A methionine in a short helix near the N terminus lies at the center of this site, a greasy side chain surrounded by asparagines and positively charged residues. The target is a ferrous iron transporter FeoA-like domain-containing protein from an unclassified Candidatus Margulisiibacteriota bacterium, and the binder is an antibody Fv. The structures and outcomes here all come from computational prediction, and real binding may differ.

Target sequence: MFPLVMLNVGELAQVSEVFYRQTGDDVYLERLESMGIRSGREISVVTNNRNGPLVVLVGNSRIALARNIAKKIMVRRI

Starting design: VH: QVHLEESGGGLVKPGGSLRLSCVASGFTFDDYDMSWIRQAPGKGLEWLSYILGDDAFTSNADSMKGRFTISRDNARSSLYLQVHSLRVEDTAVYYCARLDQDDDNSGYFFLHWGQGTLVTVSS VL: QSALTQPPSASGTPGQRVTISCSGSSSNIGRNYVHWYQQLPGTAPKLLIYSNNKRPSGVPDRFSGSRSGTSASLAISGLRSEDEADYYCAAMDRDTVNWVFGTGTKVTVL

In silico complex, binder last:
Amino acid sequence: MFPLVMLNVGELAQVSEVFYRQTGDDVYLERLESMGIRSGREISVVTNNRNGPLVVLVGNSRIALARNIAKKIMVRRI
Amino acid sequence: QVHLEESGGGLVKPGGSLRLSCVASGFTFDDYDMSWIRQAPGKGLEWLSYILGDDAFTSNADSMKGRFTISRDNARSSLYLQVHSLRVEDTAVYYCARLDQDDDNSGYFFLHWGQGTLVTVSS
Amino acid sequence: QSALTQPPSASGTPGQRVTISCSGSSSNIGRNYVHWYQQLPGTAPKLLIYSNNKRPSGVPDRFSGSRSGTSASLAISGLRSEDEADYYCAAMDRDTVNWVFGTGTKVTVL
Repeated sequence: MFPLVMLNVGELAQVSEVFYRQTGDDVYLERLESMGIRSGREISVVTNNRNGPLVVLVGNSRIALARNIAKKIMVRRI
Repeated sequence: QVHLEESGGGLVKPGGSLRLSCVASGFTFDDYDMSWIRQAPGKGLEWLSYILGDDAFTSNADSMKGRFTISRDNARSSLYLQVHSLRVEDTAVYYCARLDQDDDNSGYFFLHWGQGTLVTVSS
Repeated sequence: QSALTQPPSASGTPGQRVTISCSGSSSNIGRNYVHWYQQLPGTAPKLLIYSNNKRPSGVPDRFSGSRSGTSASLAISGLRSEDEADYYCAAMDRDTVNWVFGTGTKVTVL
């Protein structure tokens, strides 16, 4: 289990946990759960580099994540 | 401009404890993940532990579990390694290092290193 | 977690090409980027090659890297006396945030 921000482009993983550190970031995490980023979902990375948001693929949807949010999403590679 | 300075090493007996420190300057400390890496005299590099910039996640080498604890104080731009139950084989230079990411991909590497602090475990 | 395997030493005369191998597994080199560090005597390690084959600013183009399968290679063209150092490969384990260094290669310039 490791942070989603560390997943390489093209790798497939399963969401294990979404850590809430409390405070305002929880609103974004709840929104992401409603869009399908929740425990048990398959997820893969479309783009991951220093200069931009992390773009992920969940089902057929591409979702852009702020990197600080992606650090709170734990995954396990399949 | 980026500077990392380790301290807290020294001579300690087996079974003893130390707290190693690394003070960072020249960058926004909270934005960067950090690691400890050690090198025994005449030996290679050994990764010890990793901590996220926001302190949400840590990972330790299997050989260090239960004896070493990484932490950070972002208000003081400081990284720490608490070491317990020290053994002679823990004698090494201990480095702190900043983890950087490639501009173009998901590659992560240690770009900036401190000078190291020597821990000597001897009876 | 085992170290990445490197030859303990390599040598050459000035101007020669020296290569250093690095063998790992599918959980590290096979699915992650490989980086190389140079350690001059008495100093901290310095990043030499990152993301398989990229050179940081200030590293001469006579240093090059590659990755294939579960192995990686560092090449030093036009060997110089200042290249006498220890060289370490490194990769992250993709199932954890654990890093693995190679066993190290001492390069001697004859």

That methionine is M6. Numbering runs sequentially along each chain rather than following an antibody scheme. Binder residues are labeled heavy or light, and the rest belong to the target. Each trial modifies the incumbent, the best design so far.

## Trial 1: Polar contacts on both chains

What does heavy Q101F/D103G with light R31Y/R94K do? Heavy Q101 hydrogen-bonds to N48 and R67, heavy D103 forms a salt bridge with R50, light R31 touches N8 and R77, and light R94 pairs with E11.

The combination is predicted to be harmful, and the variant has no reliable placement on the target. Losing the heavy chain's polar links may contribute, but no single replacement can be blamed.

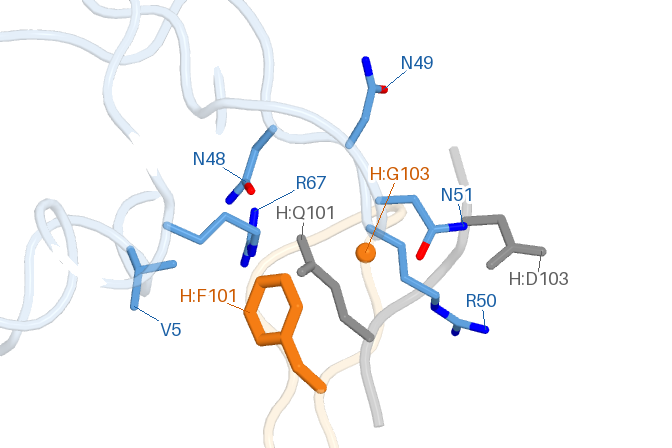
Heavy Q101F/D103G near N48, R50 and R67, with old side chains in gray, new ones in orange and target residues in blue. Throughout, dashed lines are the polar contacts of just the one model drawn; the text counts only contacts that most of the models share.

## Trial 2: A longer acid

Does heavy D31E matter? The original CDR-H1 aspartate only grazes K71.

Predicted binding is essentially unchanged, and the incumbent stays. The glutamate hydrogen-bonds to K71 through its backbone, so its extra reach seems to go unused.

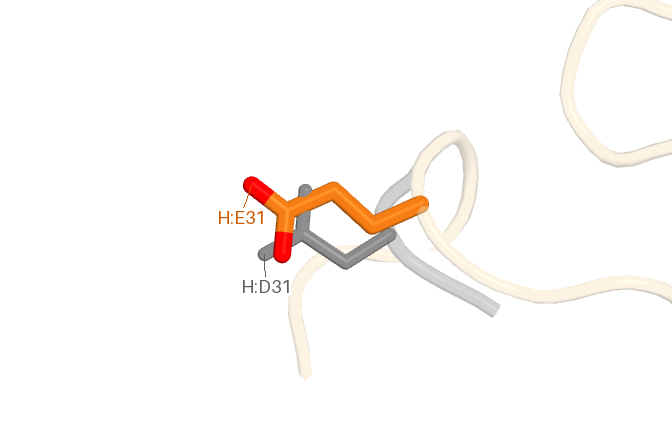
Heavy D31E, with no target residue close enough to be drawn.

## Trial 3: Phenylalanines and a glycine

How does heavy D102G/Y108F with light R31F/N32F fare? Heavy D102 makes a backbone hydrogen bond with R50, and heavy Y108 lies against M6 while bonding to R67 and the V5 backbone. Light R31 contacts N8 and R77, and light N32 brushes N8.

This variant is expected to be a weaker binder, and its position is uncertain. Phenylalanine side chains cannot hydrogen-bond, which may suit this polar surface poorly.

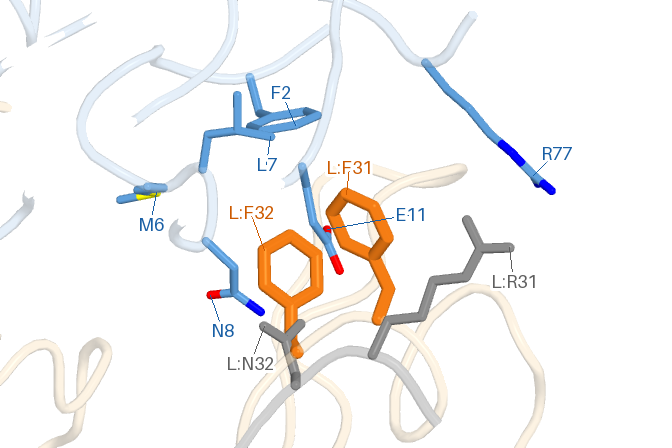
Light R31F/N32F near N8, E11 and R77.

## Trial 4: Glycine in CDR-H3

What happens with heavy Y108G alone? The tyrosine offers its ring to M6 and hydrogen bonds to V5 and R67.

The result is a predicted loss, with no dependable binding geometry. Glycine removes both ring and hydroxyl and loosens the backbone, so the tyrosine appears to matter, though this cannot tell us which feature counts most.

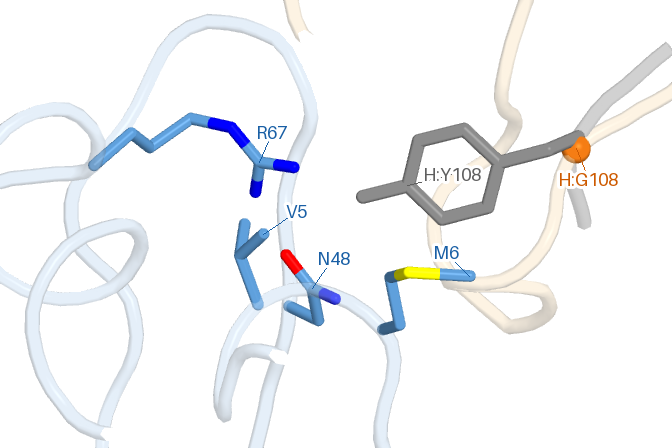
Heavy Y108G beside V5, M6, N48 and R67.

## Trial 5: CDR-H3 and CDR-L3 together

What about heavy Q101F/D103G/Y108N with light R94K? The old heavy residues link to N48, R67, R50 and the V5 backbone, while light R94 spans E11 and R77.

Predicted binding is greatly reduced, and no trustworthy complex emerges. Much of the CDR-H3 polar network is altered at once, a plausible cause, although the individual effects cannot be separated.

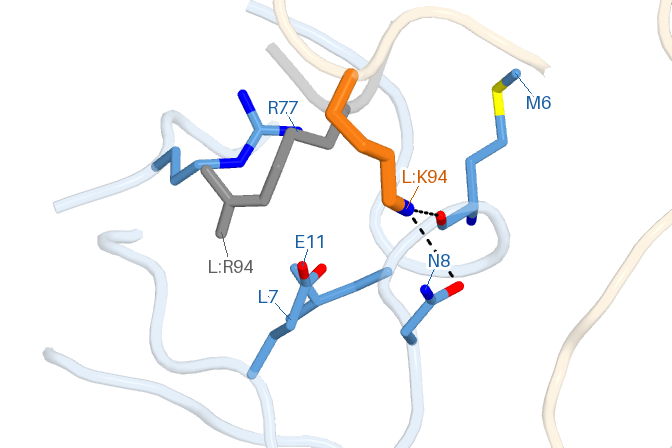
Light R94K near E11 and R77.

## Trial 6: A ring in CDR-H2

What comes of heavy D54Y? The aspartate makes only glancing contact with N68 and K72.

It is predicted to be helpful, and the variant becomes the incumbent. The tyrosine rests against N68, and nearby heavy A56 now meets K71. A broad ring probably covers this helix surface better than a short acid does.

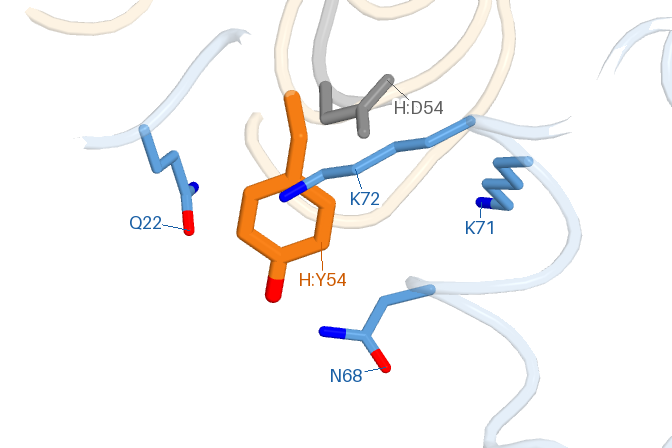
Heavy D54Y beside N68, K71 and K72.

## Trial 7: Rearranging charges

How does the design respond to heavy D104T with light R31Y/M92R/W99T? Heavy D104 skims N49 and N51. Light R31 bonds to N8 through its backbone but sits near the like charge of R77, light M92 just reaches M6, and light W99 has no lasting target contact.

The set brings a predicted gain and is carried forward. Light Y31 lies against N8 and E11 and hydrogen-bonds to E11 and R77. Light R92 runs alongside M6 and bonds to its backbone, while the threonines make little or no contact. Some heavy-chain contacts with M6, N49 and N51 disappear. Relieved repulsion and new hydrogen bonds could explain the gain, but the credit belongs to the group.

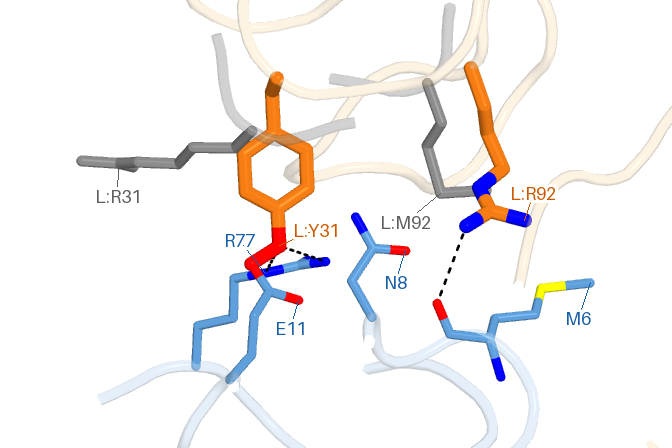
Light R31Y/M92R among M6, N8, E11 and R77.

## Trial 8: Serine opposite an arginine

What is the effect of heavy D103S? The aspartate holds R50 by a salt bridge and a backbone hydrogen bond.

The replacement is predicted to be harmless, though it is not adopted. Serine only skims N49 and R50. The salt bridge seems dispensable, perhaps because water competes for these charges.

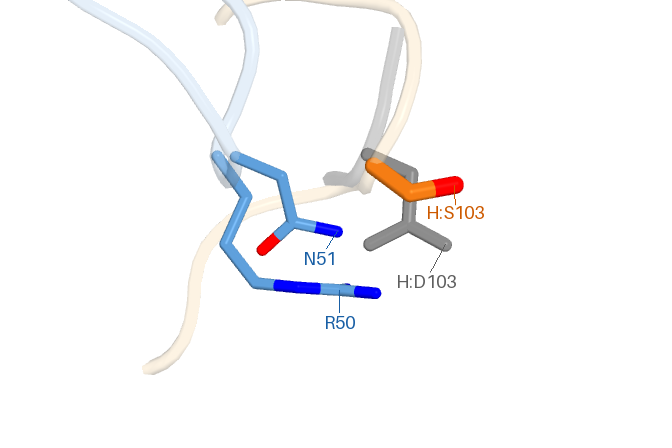
Heavy D103S near R50 and N51.

## Trial 9: Prolines in the loop

Where does heavy Q101F/T104P/Y108N/F109P lead? Heavy Q101 bonds to N48 and R67, heavy T104 grazes N48 and N49, and heavy Y108 bonds to the V5 backbone. Heavy F109 makes no consistent target contact.

Predicted binding is reduced, and the binder shifts. Heavy F101 still leans on R50 but loses the hydrogen bonds, heavy N108 disengages, and heavy S106 loses its bond to N8. Heavy P104 now touches M6, L7, N8 and N48, and heavy D102 pairs with R67, but these additions apparently fail to compensate.

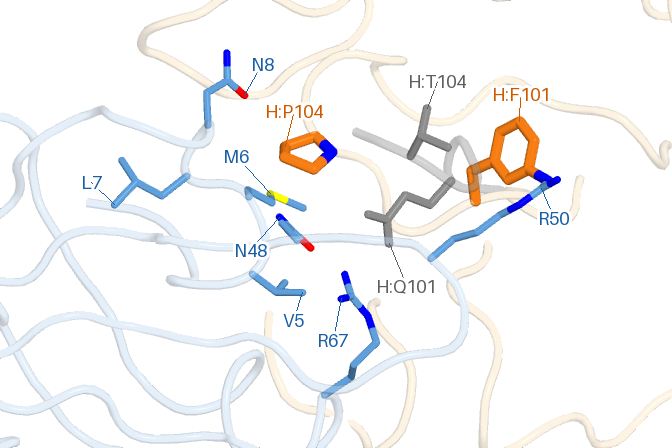
Heavy Q101F/T104P near M6, N8, N48, R50 and R67.

## Trial 10: Moving an acid along CDR-H3

What follows from heavy D100Q/Q101E/D103Y/Y108M? Heavy D100 has no regular target partner, heavy Q101 bonds to N48 and R67, heavy D103 to R50, and heavy Y108 to V5.

The predicted loss is large. Heavy E101 forms a salt bridge with R67, heavy Y103 spreads across N48, N49, R50 and R67, and heavy M108 meets M6. However, the replaced residues' hydrogen bonds to N48 and V5 vanish, as does the light Y31 bond to R77. Those specific links may be worth more than the new contacts.

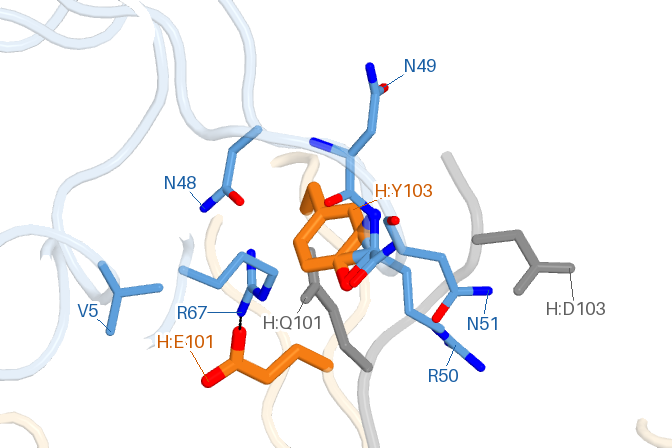
Heavy Q101E/D103Y near N48, R50 and R67, with the old binder laid onto the new pose.

## Trial 11: From leucine to aspartate

How does heavy L52D turn out? The leucine nestles against P3, M6 and K71.

The variant is expected to be a stronger binder and takes over as the incumbent. The aspartate makes no persistent target contact, but the pose shifts. Heavy Y50 regains M6, heavy F57 trades F2 for F19, and heavy N105 forms a backbone hydrogen bond with N48, while heavy A56 leaves K71 and K72. The benefit is probably indirect, with the smaller side chain letting its neighbors settle differently.

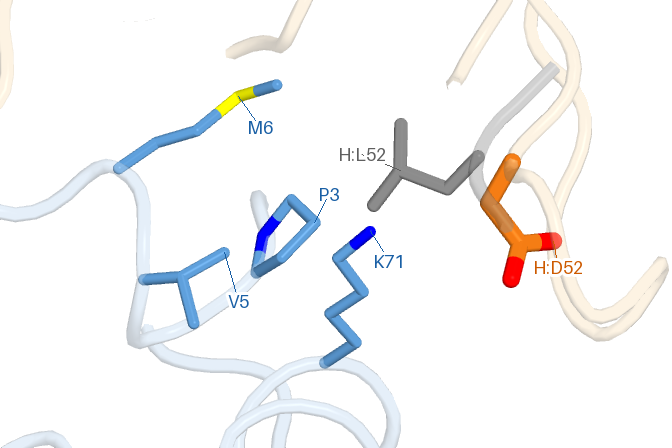
Heavy L52D near P3, M6 and K71.

## Trial 12: Added arginines

What results from heavy D103G/T104R with light Y31F/N32R? Heavy D103 pairs with R50, and heavy T104 lightly meets N48 and N49. Light Y31 rests on R77 and bonds to N8 through its backbone, while light N32 brushes N8.

The set is predicted to be very harmful, leaving the binding mode unresolved. Adding positive charge opposite an arginine-rich site may be unfavorable, though the other replacements could also contribute.

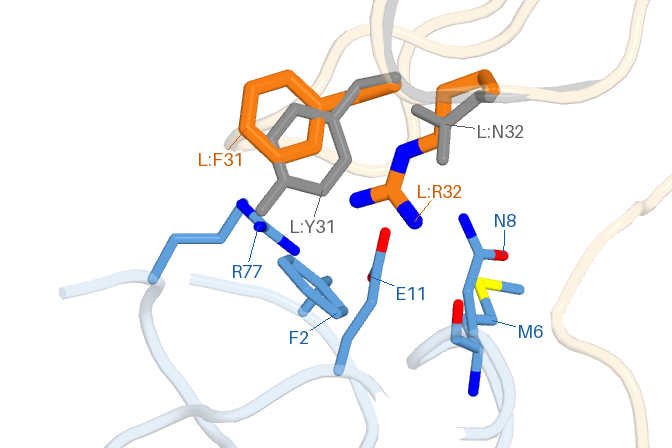
Light Y31F/N32R near N8, E11 and R77, with the variant laid onto the earlier design's pose.

## Trial 13: Redistributing aromatics

What does heavy D103Y/S106F with light Y31V/Y33F bring? Heavy D103 engages R50, and heavy S106 sits against M6, bonding to N48 and the L7 backbone. Light Y31 contacts N8 and R77, and light Y33 grazes N8.

Predicted binding falls sharply, and the variant cannot be placed with confidence. A ring replacing the snug serine is one suspect, but it is not isolated here.

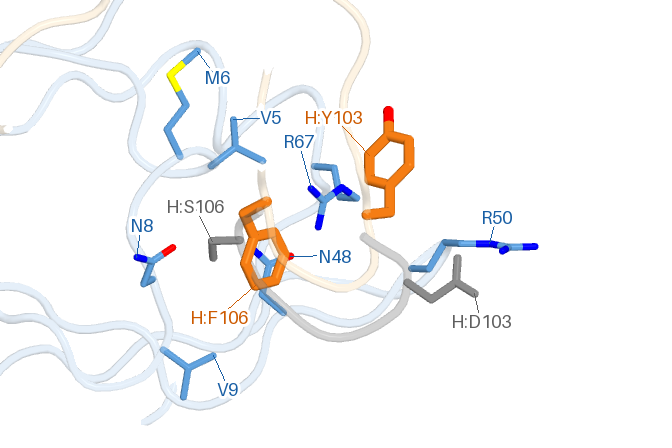
Heavy D103Y/S106F near M6, N8, N48 and R50.

## Trial 14: Near the target's N terminus

Does light D95T make a difference? The aspartate shares a backbone hydrogen bond with M1.

It is predicted to be harmful. Threonine keeps the same bond, so the contacts do not explain the result. Losing a negative charge near R77, this aspartate's partner in the starting design, is one possibility.

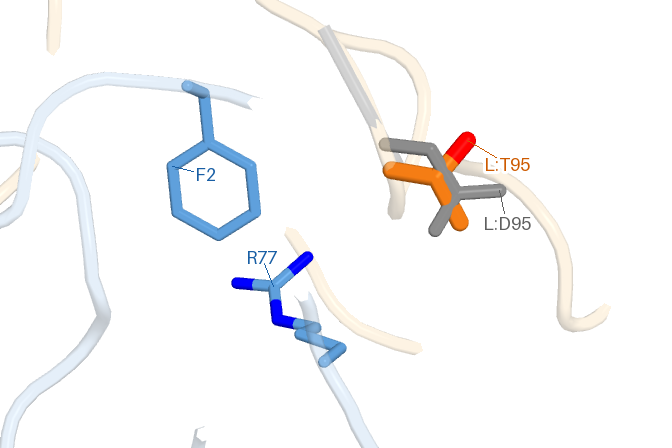
Light D95T near F2 and R77.

## Trial 15: Threonine or isoleucine

What does heavy T104I do? The threonine has only faint contact with N48 and N49.

The variant is expected to be a much weaker binder. Isoleucine touches the same asparagines just as faintly, but heavy Y108 loses its bond to V5, and heavy Q101 swaps packing against R50 for a backbone hydrogen bond. The larger, nonpolar side chain may disturb the loop's shape.

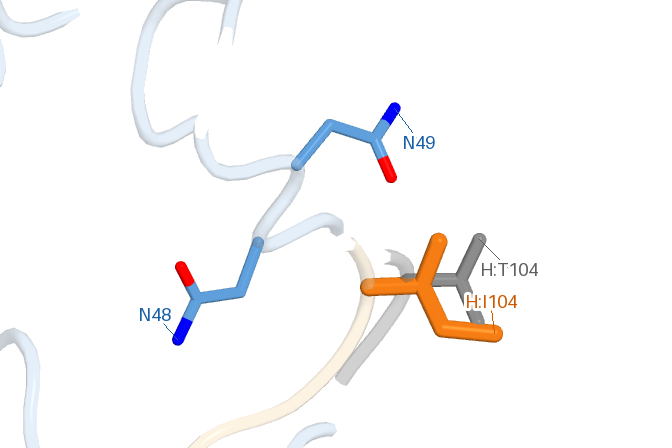
Heavy T104I beside N48 and N49.

## Trial 16: Serine or tyrosine

How does heavy S106Y fare on its own? The serine touches M6 and hydrogen-bonds to N48 and the L7 backbone.

Predicted binding is greatly reduced. The tyrosine lies against N8 instead, and heavy N105 moves in to contact V5, M6 and L7. Heavy Q101 loses its bonds to N48 and R67, and heavy Y50 leaves M6. The ring seems too large for the serine's niche, forcing the loop to rearrange.

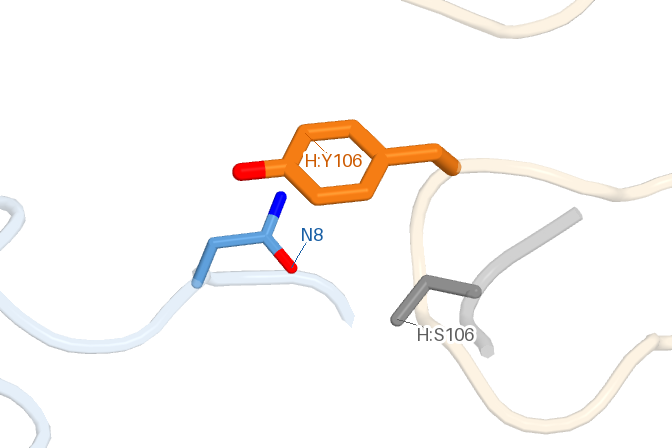
Heavy S106Y beside N8, with the old binder laid onto the new pose.

## Trial 17: A hydroxyl in CDR-H2

What changes with heavy Y54F? The tyrosine lies across N68 and K71.

Predicted binding is about the same, so the incumbent remains. Phenylalanine keeps N68 and meets K72 in place of K71, suggesting that the ring matters more than the hydroxyl.

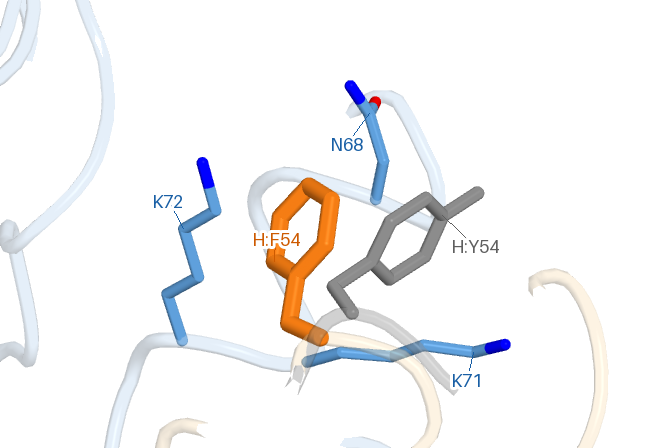
Heavy Y54F beside N68, K71 and K72.

## What the target favors

The best design comes from trial 11 and carries heavy L52D/D54Y/D104T with light R31Y/M92R/W99T. It is expected to be a much stronger binder than the start, and its interface is predicted with confidence.

Final design: VH: QVHLEESGGGLVKPGGSLRLSCVASGFTFDDYDMSWIRQAPGKGLEWLSYIDGYDAFTSNADSMKGRFTISRDNARSSLYLQVHSLRVEDTAVYYCARLDQDDTNSGYFFLHWGQGTLVTVSS VL: QSALTQPPSASGTPGQRVTISCSGSSSNIGYNYVHWYQQLPGTAPKLLIYSNNKRPSGVPDRFSGSRSGTSASLAISGLRSEDEADYYCAARDRDTVNTVFGTGTKVTVL

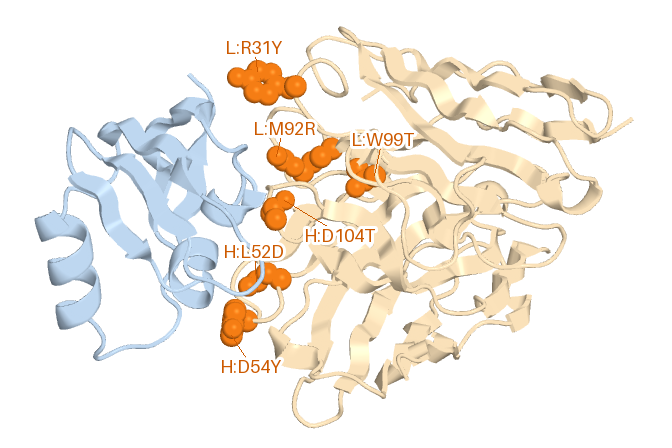
The whole final complex, with the target in pale blue, the binder in pale orange and side chains that differ from the start as orange spheres.

The predictions favor surrounding M6 while hydrogen-bonding to the backbone around it. Heavy Y50, S106 and Y108 and light R92 and V97 enclose the methionine, with heavy Y108, light R92 and heavy S106 bonding to the backbones of V5, M6 and L7, respectively. Heavy 106 appears to need a small polar side chain, and heavy 108 is best left as tyrosine. Heavy Q101 ties N48 to R67, and every variant replacing it brings a predicted loss, though always alongside other replacements.

Farther out, the predictions favor an aromatic ring at heavy 54 against N68, aspartate over leucine at heavy 52, threonine over isoleucine at heavy 104, and aspartate over threonine at light 95. Heavy F57 covers F19 and M74. Light Y31 suits the surface by N8 and R77, although its benefit is seen only as part of a group. Heavy 31 tolerates either acid, and heavy 103 can give up its salt bridge for serine.

The predictions argue against bulk at heavy 106, stripping the side chain from heavy 108, and broad rewrites of CDR-H3 that trade its hydrogen bonds for more surface contact.